# Engineering a nanobody against a Bacteroidota glutaredoxin

The target is a glutaredoxin from Bacteroidota: MRTTENEILVYYNPEQNTARQVLAYARSLVSHVHEVEYHKTRFSTTIWRHILDMLGEPDPKSLLNKAHPFYREHLKGRDFNREDILNIIIRNPDIIRAPIAIRGKRAVFCENPTDILRLGAVAA

The starting binder is a nanobody, numbered sequentially along its chain: QVQLVESGGGLAKPGGSLRLSCVATGTGGRIITLGWYRQAPGKDRELVAEILMKIFKKYADSVKGRFTISRDDAKNAVYLQMSDLKSEDTAVYYCNILAEDADAPEDLAEDYWGQGTRVTVSS

Backbone model:
Amino acid sequence: MRTTENEILVYYNPEQNTARQVLAYARSLVSHVHEVEYHKTRFSTTIWRHILDMLGEPDPKSLLNKAHPFYREHLKGRDFNREDILNIIIRNPDIIRAPIAIRGKRAVFCENPTDILRLGAVAA
Amino acid sequence: QVQLVESGGGLAKPGGSLRLSCVATGTGGRIITLGWYRQAPGKDRELVAEILMKIFKKYADSVKGRFTISRDDAKNAVYLQMSDLKSEDTAVYYCNILAEDADAPEDLAEDYWGQGTRVTVSS
């Protein structure tokens, strides 16, 4: 998964408080923003592996909202392998706690809306 | 090409039972979920039951304790055993899978739907 350097893809839950600010910052960085809502697009496990690599996050459980009902009911206190967590994300994408932004081959997990600004520098 | 064929629908009386079956063909990829949805006239399609990763079963509150979902991996099939049927269960029932295409791993995971099987529960 990647974009051109003139594009940012933002994968987000429109119900999250930070989404509007992340999108506004993305529009300030590039002329074209791909707004990808969690429930309208289902990334495959192959795409998710690429996203995790770009984020530098080997464990997808680190992306999850521990207050999410699915997490509390099924995941808390249990071990699941990487692929299982990816399948859970694909089916329940609102379990992800923050937007993910992708520019070129770089990705940022936007726990704060300003985290997307790390994508402001053009890759040399 | 993915195809889902439902069967087992029909007419039942309140308190009766039906068993829905769905057989998937053309699934060259990884199946993430198998499940059943239903749509009553004038209502939105709603989840009835699903199996995620062969481990997690989820049921709508309205059917919990009355319906049981199961799967047969050898036949690539999913079943819905419906017991203690009520008039409120009258709907078209749709088989659903969420799957990846192993031959196109860069593609999105997609929902696939059957044509539906009608269940009517009336006295």

All structures and binding effects described here are predicted by computation, and none has been measured.

## CDR1, CDR3 and their neighbours

Step 1 makes two substitutions in the binder, R30Y in CDR1 and L98Y in CDR3. Predicted affinity falls sharply. In the starting design, R30 forms a salt bridge with target E83, although it also lies near the like-charged target R49, and L98 rests against target R42 and R91. The variant has no reliable pose, and the effects of the two tyrosines cannot be separated. The starting design remains the running best.

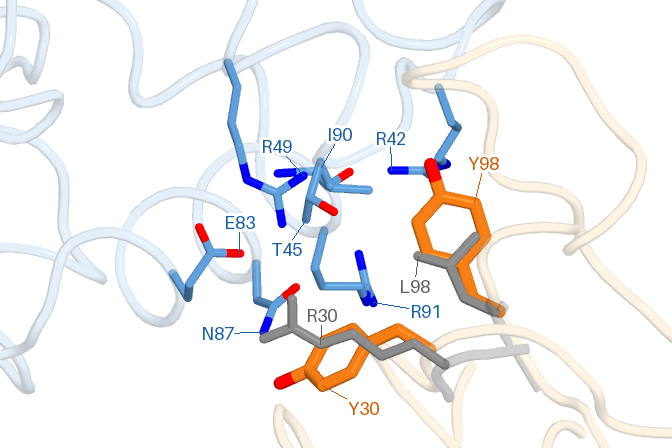
R30Y and L98Y are laid onto the earlier pose near target R42, R49, E83 and R91, with old side chains gray, new ones orange and target residues blue. Only one of the repeated predictions is pictured each time, with dashes for its possible hydrogen bonds; the description keeps to bonds found in a majority of the models.

Step 2 tries L108E in CDR3, and the modelled interface deteriorates. Leucine lies against target T41, R42 and F43, whereas glutamate keeps T41 and R42 but loses F43. Binder E106 also replaces P105 against target T46. No salt bridge to R42 appears, so the new charge may pay for partial burial without gaining a partner. L108 stays.

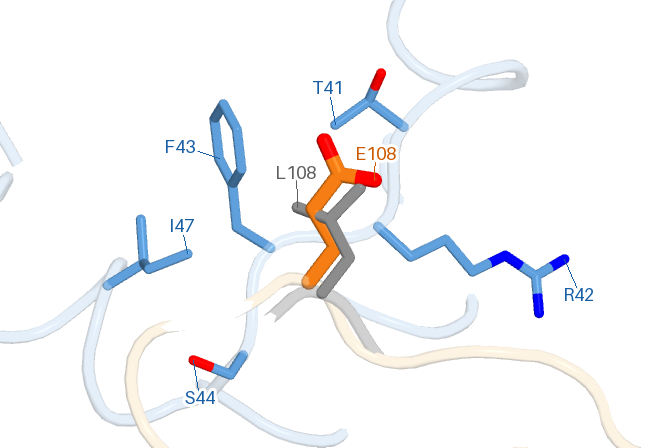
L108E is shown beside target T41, R42 and F43.

Step 3 combines R30L with L98Y, with a strongly negative predicted effect. Leucine cannot form the salt bridge to target E83, and tyrosine again adds bulk beside target R42 and R91. The variant cannot be placed with confidence and is dropped. Its overlap with step 1 casts suspicion on L98Y, but both variants also lack R30.

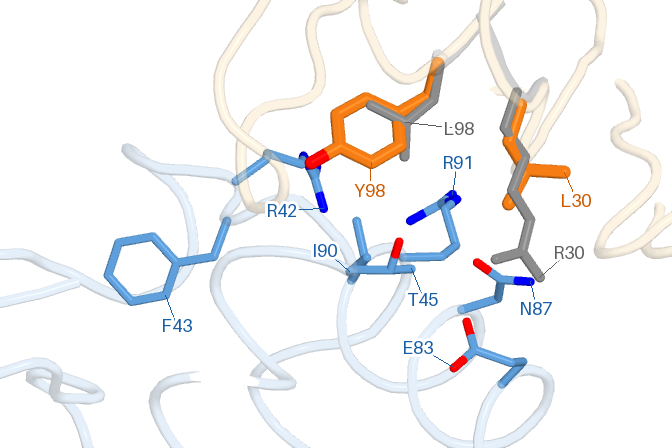
R30L and L98Y are overlaid on the earlier pose, near target R42, E83 and R91.

In step 4, L98T is made alone, and predicted affinity falls steeply. No dependable pose remains. Threonine is shorter and more polar than leucine, so it probably cannot cover the nonpolar stems of target R42 and R91 in the same way. The running best keeps L98.

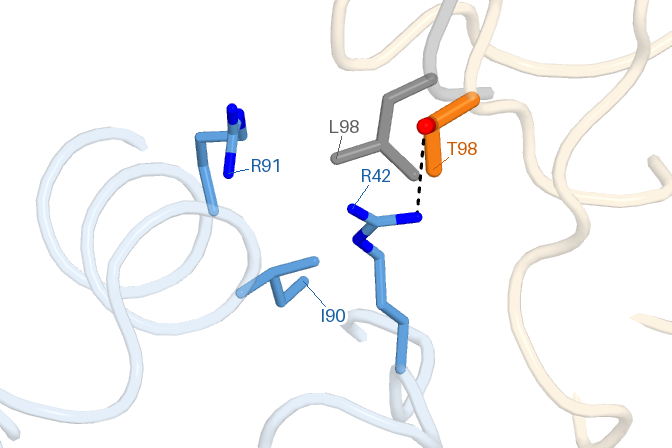
L98T appears with target R42, I90 and R91.

Step 5 introduces A109W, and the modelled interface deteriorates severely. A109 touches target R42, and their backbones share a hydrogen bond. Such a close approach may leave little room for an indole ring, although the variant yields no trustworthy structure in which to check this. Alanine is retained.

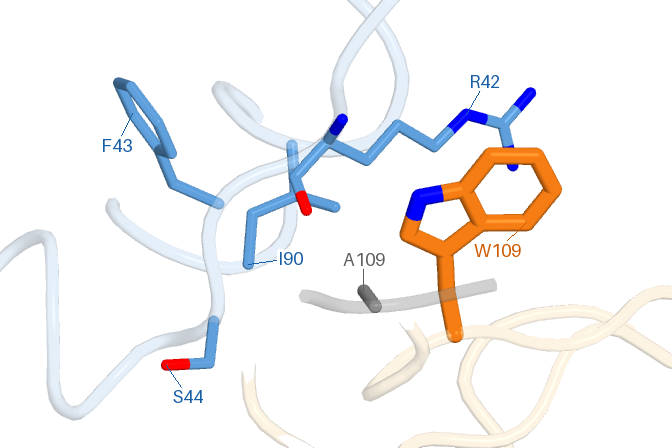
A109W is drawn near target R42, F43 and S44.

Step 6 pairs I32R with L108F. The predicted effect is strongly negative, and the pair is discarded. I32 normally contacts target N87 and I90, while L108 lies along target T41 to F43. A charge at the first site or a rigid ring at the second could disturb the fit, but with the pose unresolved and both changed together, neither can be singled out.

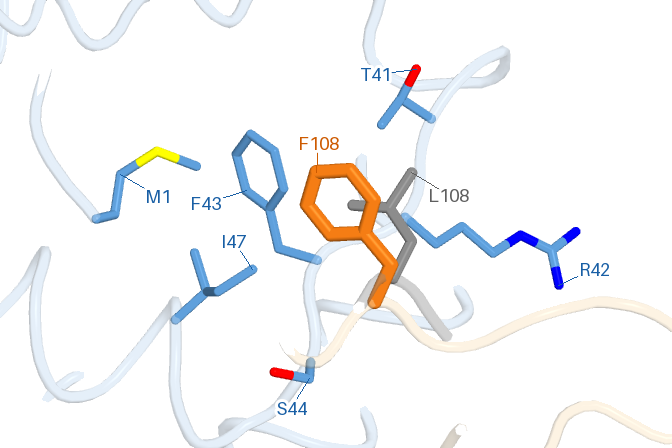
L108F is shown with target T41, R42, F43 and I47.

Step 7 tests L98Y by itself. Predicted affinity falls sharply, and again no convincing pose emerges. This substitution is therefore enough to account for steps 1 and 3, which say little about R30. Since both tyrosine and threonine fare badly, the site by target R42 and R91 seems to need an aliphatic side chain of about leucine's size, and L98 stays.

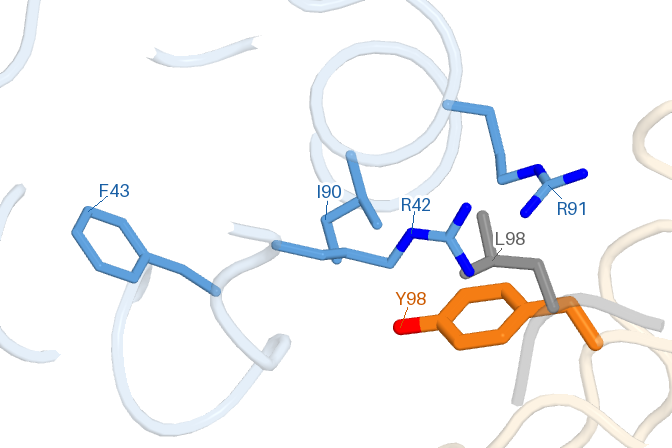
L98Y is seen among target R42, F43, I90 and R91.

With P105G in step 8, predicted affinity is essentially unchanged. Proline touches target T46 and makes a backbone hydrogen bond to target S44, whereas glycine holds no lasting contact. Binder L98 and L108 lose contact with target R42 and T41, respectively. However, binder D107 gains a backbone hydrogen bond with target S44 and a contact with target I47, which suggests that the loop compensates by rearranging. The running best is unaltered.

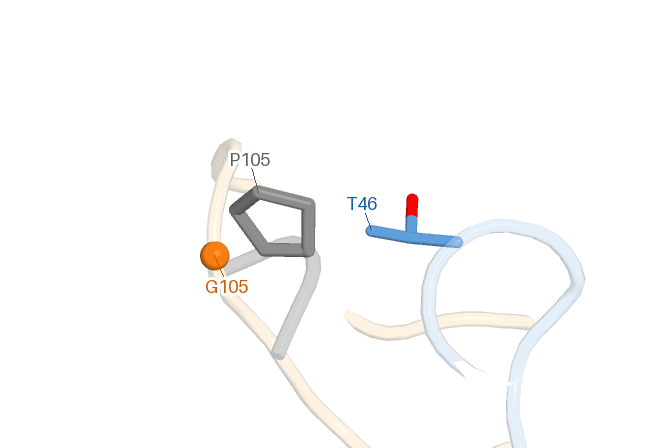
P105G is shown next to target T46.

Step 9 joins R30Y to the CDR2 substitution L52Q, and the modelled interface deteriorates greatly. R30Y removes the charge that pairs with target E83. L52Q puts a polar amide where leucine meets target F70, I88 and R91, a largely nonpolar setting. Either could be responsible, and the variant, which has no reliable pose, is set aside.

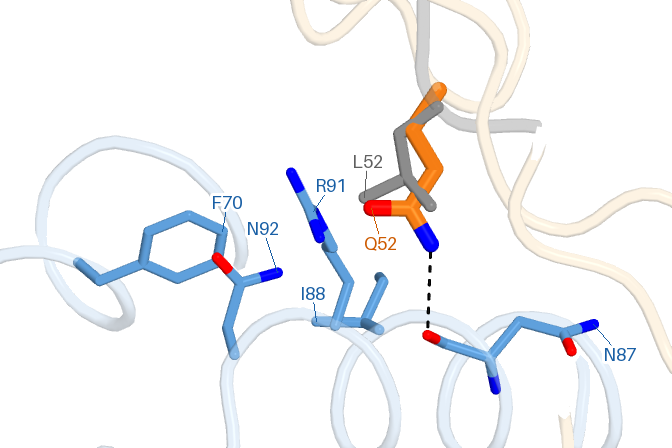
L52Q appears beside target F70, I88 and R91.

Step 10 makes E100Y and P105T together. Predicted affinity falls far below that of the running best, which is kept. E100 lies against target S44 and T45 and hydrogen bonds to both the backbone and side chain of T45, an arrangement that tyrosine is unlikely to reproduce. Because position 105 tolerates glycine, E100Y is the likelier cause, but it is not isolated and the variant's placement is uncertain.

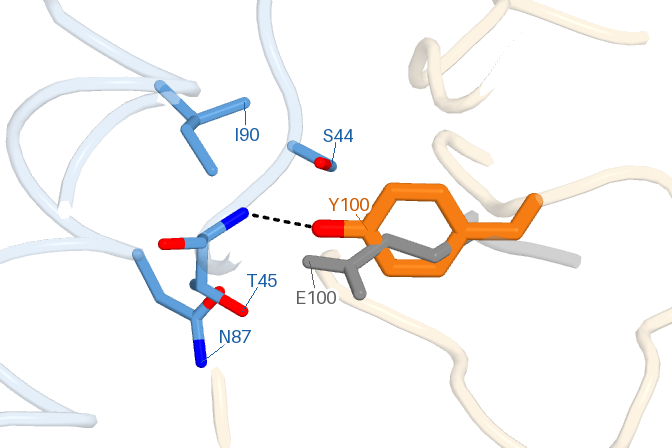
E100Y is drawn with target S44, T45, N87 and I90.

For T33E, in step 11, the predicted effect is strongly negative. T33 sits against target R91, so glutamate might seem a natural partner, yet no credible pose results. Binder E50 already forms a salt bridge with that arginine, and a longer, charged neighbour may crowd the site or repel E50. The starting design is still the running best.

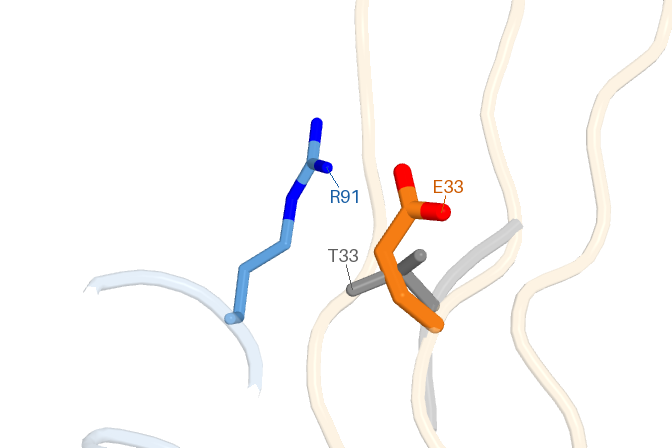
T33E is shown alongside target R91.

## CDR2 and the target's aromatic patch

Step 12 introduces F56L, and predicted affinity rises. Phenylalanine contacts target F70, H74, F80 and I88, while leucine at this stage keeps only H74. Elsewhere, binder R30 gains a hydrogen bond to target N87, and binder framework residue Y37 gains one to target R91. Binder L52 shifts from target F70 to N87, M53 loses contact with target D84, and R30 no longer sits close to target R49.

The smaller side chain may let the binder settle into a position with better polar contacts, so a residue that touches less can still suit the interface more. F56L is carried forward in the new running best.

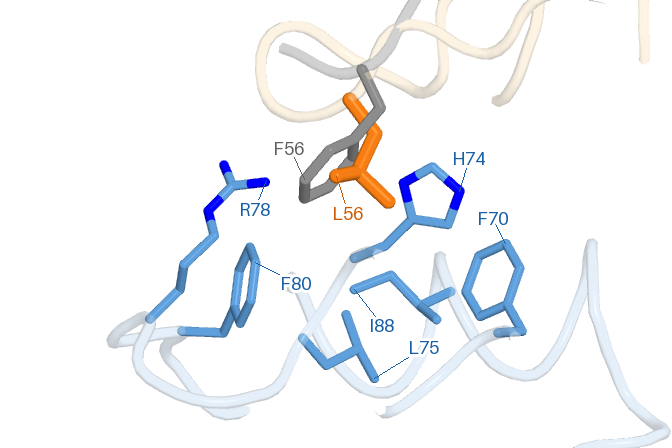
F56L is shown among target F70, H74, F80 and I88.

## CDR3 along the target's T41 to S44 loop

Step 13 tries L108V, and predicted affinity holds about level. Valine keeps the contacts with target T41 and R42 but not F43, and binder E100 loses its packing against target T45. Glutamate also loses F43 in step 2, so its penalty more plausibly comes from charge, though the two backgrounds differ. The running best retains L108.

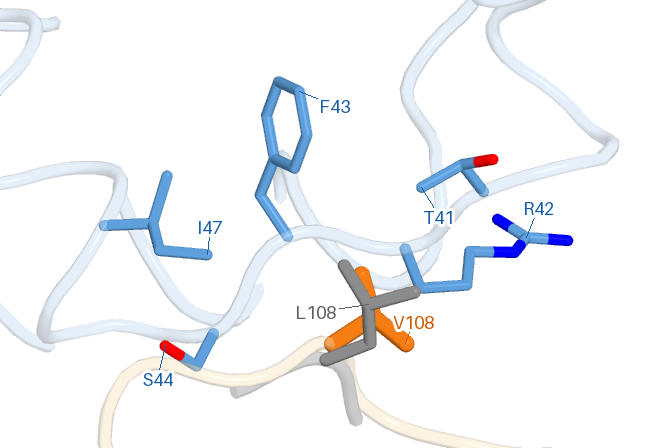
L108V appears with target T41, R42 and F43.

## The binder loops facing the target's helices

Step 14 combines M53T with A104P, and the modelled interface improves. In the running best, M53 contacts target N87, whereas threonine lies against target F80, D84 and I88. Binder R30 regains its salt bridge with target E83, and L56 reaches target F80. Binder L52 trades target N87 and I88 for F70, while I55 loses target D84.

Position 104 makes no lasting target contact as either alanine or proline. The compact threonine may fit the surface better, and proline may stiffen CDR3, but their contributions are not separated. Both enter the running best.

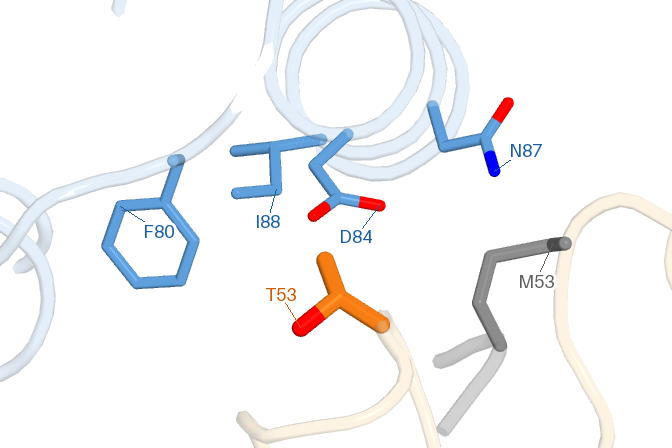
M53T is drawn near target F80, D84, N87 and I88.

Step 15 makes T33S and K58L, with a positive predicted effect. K58 only grazes target F70 and H74, while leucine settles against both rings, as suits a nonpolar side chain. Serine at 33 has only marginal contact with target R91, and binder E50 now lies closely against that arginine. Binder L52 moves from target F70 back to I88. Better cover of the aromatic patch, more room around R91, or both may explain the gain. The pair is carried forward.

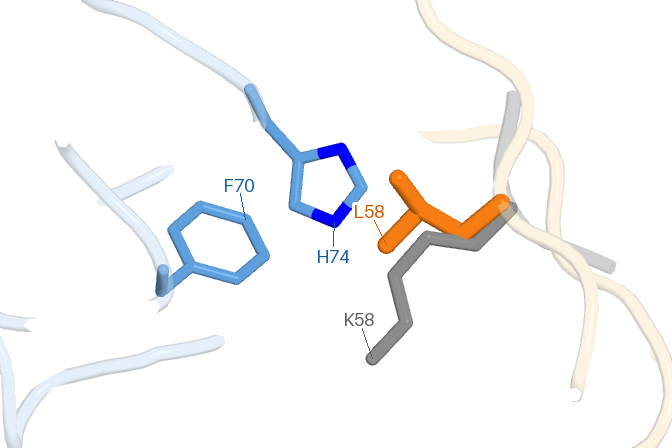
K58L is shown beside target F70 and H74.

In step 16, I32H accompanies E50S, and predicted affinity falls sharply. Histidine keeps isoleucine's contact with target I90, reaches target T45 and hydrogen bonds to target N87. Binder R30 loses its own bond to N87 and moves against target T45, near the like-charged target R49. Serine at 50 makes no persistent contact, so the salt bridge and packing with target R91 disappear. That loss is a plausible main cause, but the displacement of R30 may also matter. Neither substitution is kept.

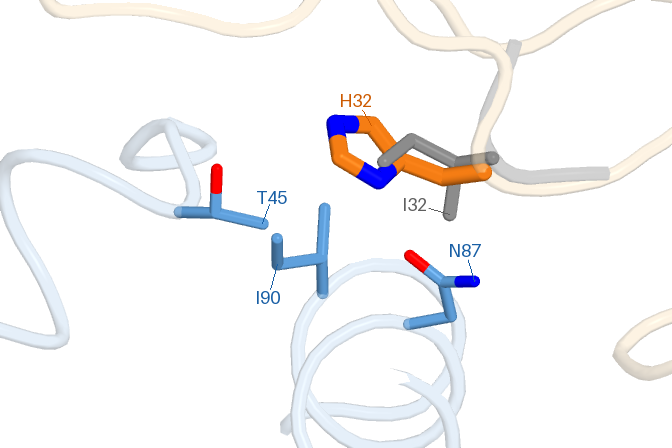
I32H appears with target T45, N87 and I90.

Step 17 tests L52I, and the predicted effect is neutral. Isoleucine contacts target I88 and R91 just as leucine does. Binder S33 gains contact with R91, while T53 gains a hydrogen bond to target D84 and loses contact with I88. These shifts appear to balance, and the running best keeps L52.

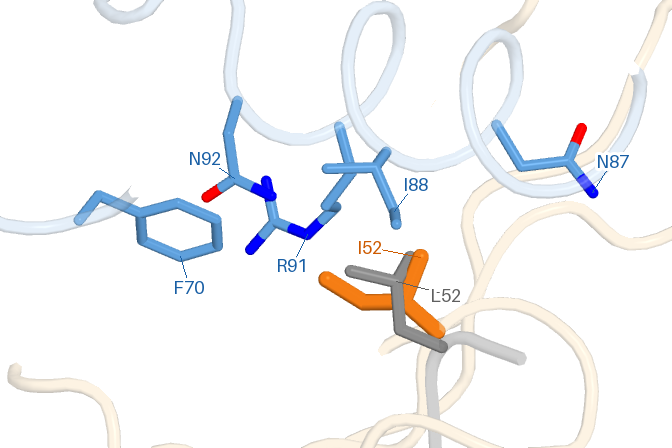
L52I is shown near target F70, I88 and R91.

## The whole interface

The overall best design comes from step 15 and carries T33S, M53T, F56L, K58L and A104P. Its predicted affinity is far above that of the start, and its interface is modelled with confidence.

Its sequence is: QVQLVESGGGLAKPGGSLRLSCVATGTGGRIISLGWYRQAPGKDRELVAEILTKILKLYADSVKGRFTISRDDAKNAVYLQMSDLKSEDTAVYYCNILAEDADPPEDLAEDYWGQGTRVTVSS

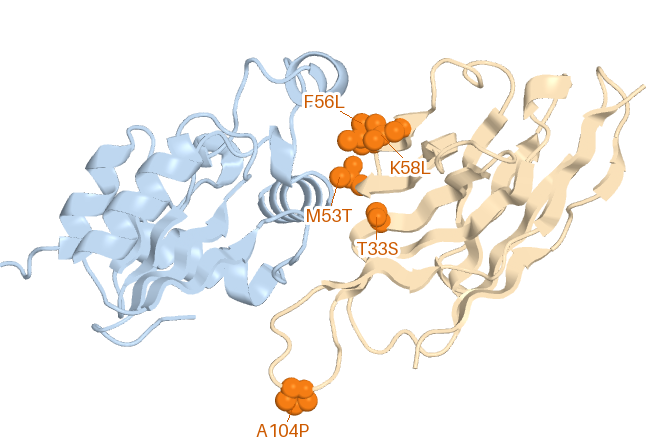
The final complex has the target in pale blue and the binder in pale orange, with side chains that differ from the start as orange spheres.

The predictions favor a binder that surrounds target R91 with an acidic residue at 50, a hydrogen-bonding tyrosine at 37 and medium-sized aliphatic residues at 52 and 98. Leucine and isoleucine both serve at 52, while leucine is the best tried at 98. Against target F70, H74, F80 and I88, the favored combination is leucine at 56 and 58 with a compact threonine at 53. Binder R30 and I32 supply a positive charge for target E83 and a nonpolar contact for target I90, although neither is varied alone.

In CDR3, the models favor keeping the hydrogen bonds from E100 to target T45, the backbone pairing of D107 and A109 with target S44 and R42, and an aliphatic residue at 108. They disfavor glutamate at 33 or 108, tyrosine or threonine at 98, and tryptophan at 109. On the less certain evidence of paired substitutions, they also argue against removing the carboxylates at 50 and 100 or making 52 polar. Overall, the predictions favor modestly sized side chains that fit closely and leave the salt bridges and backbone hydrogen bonds in place.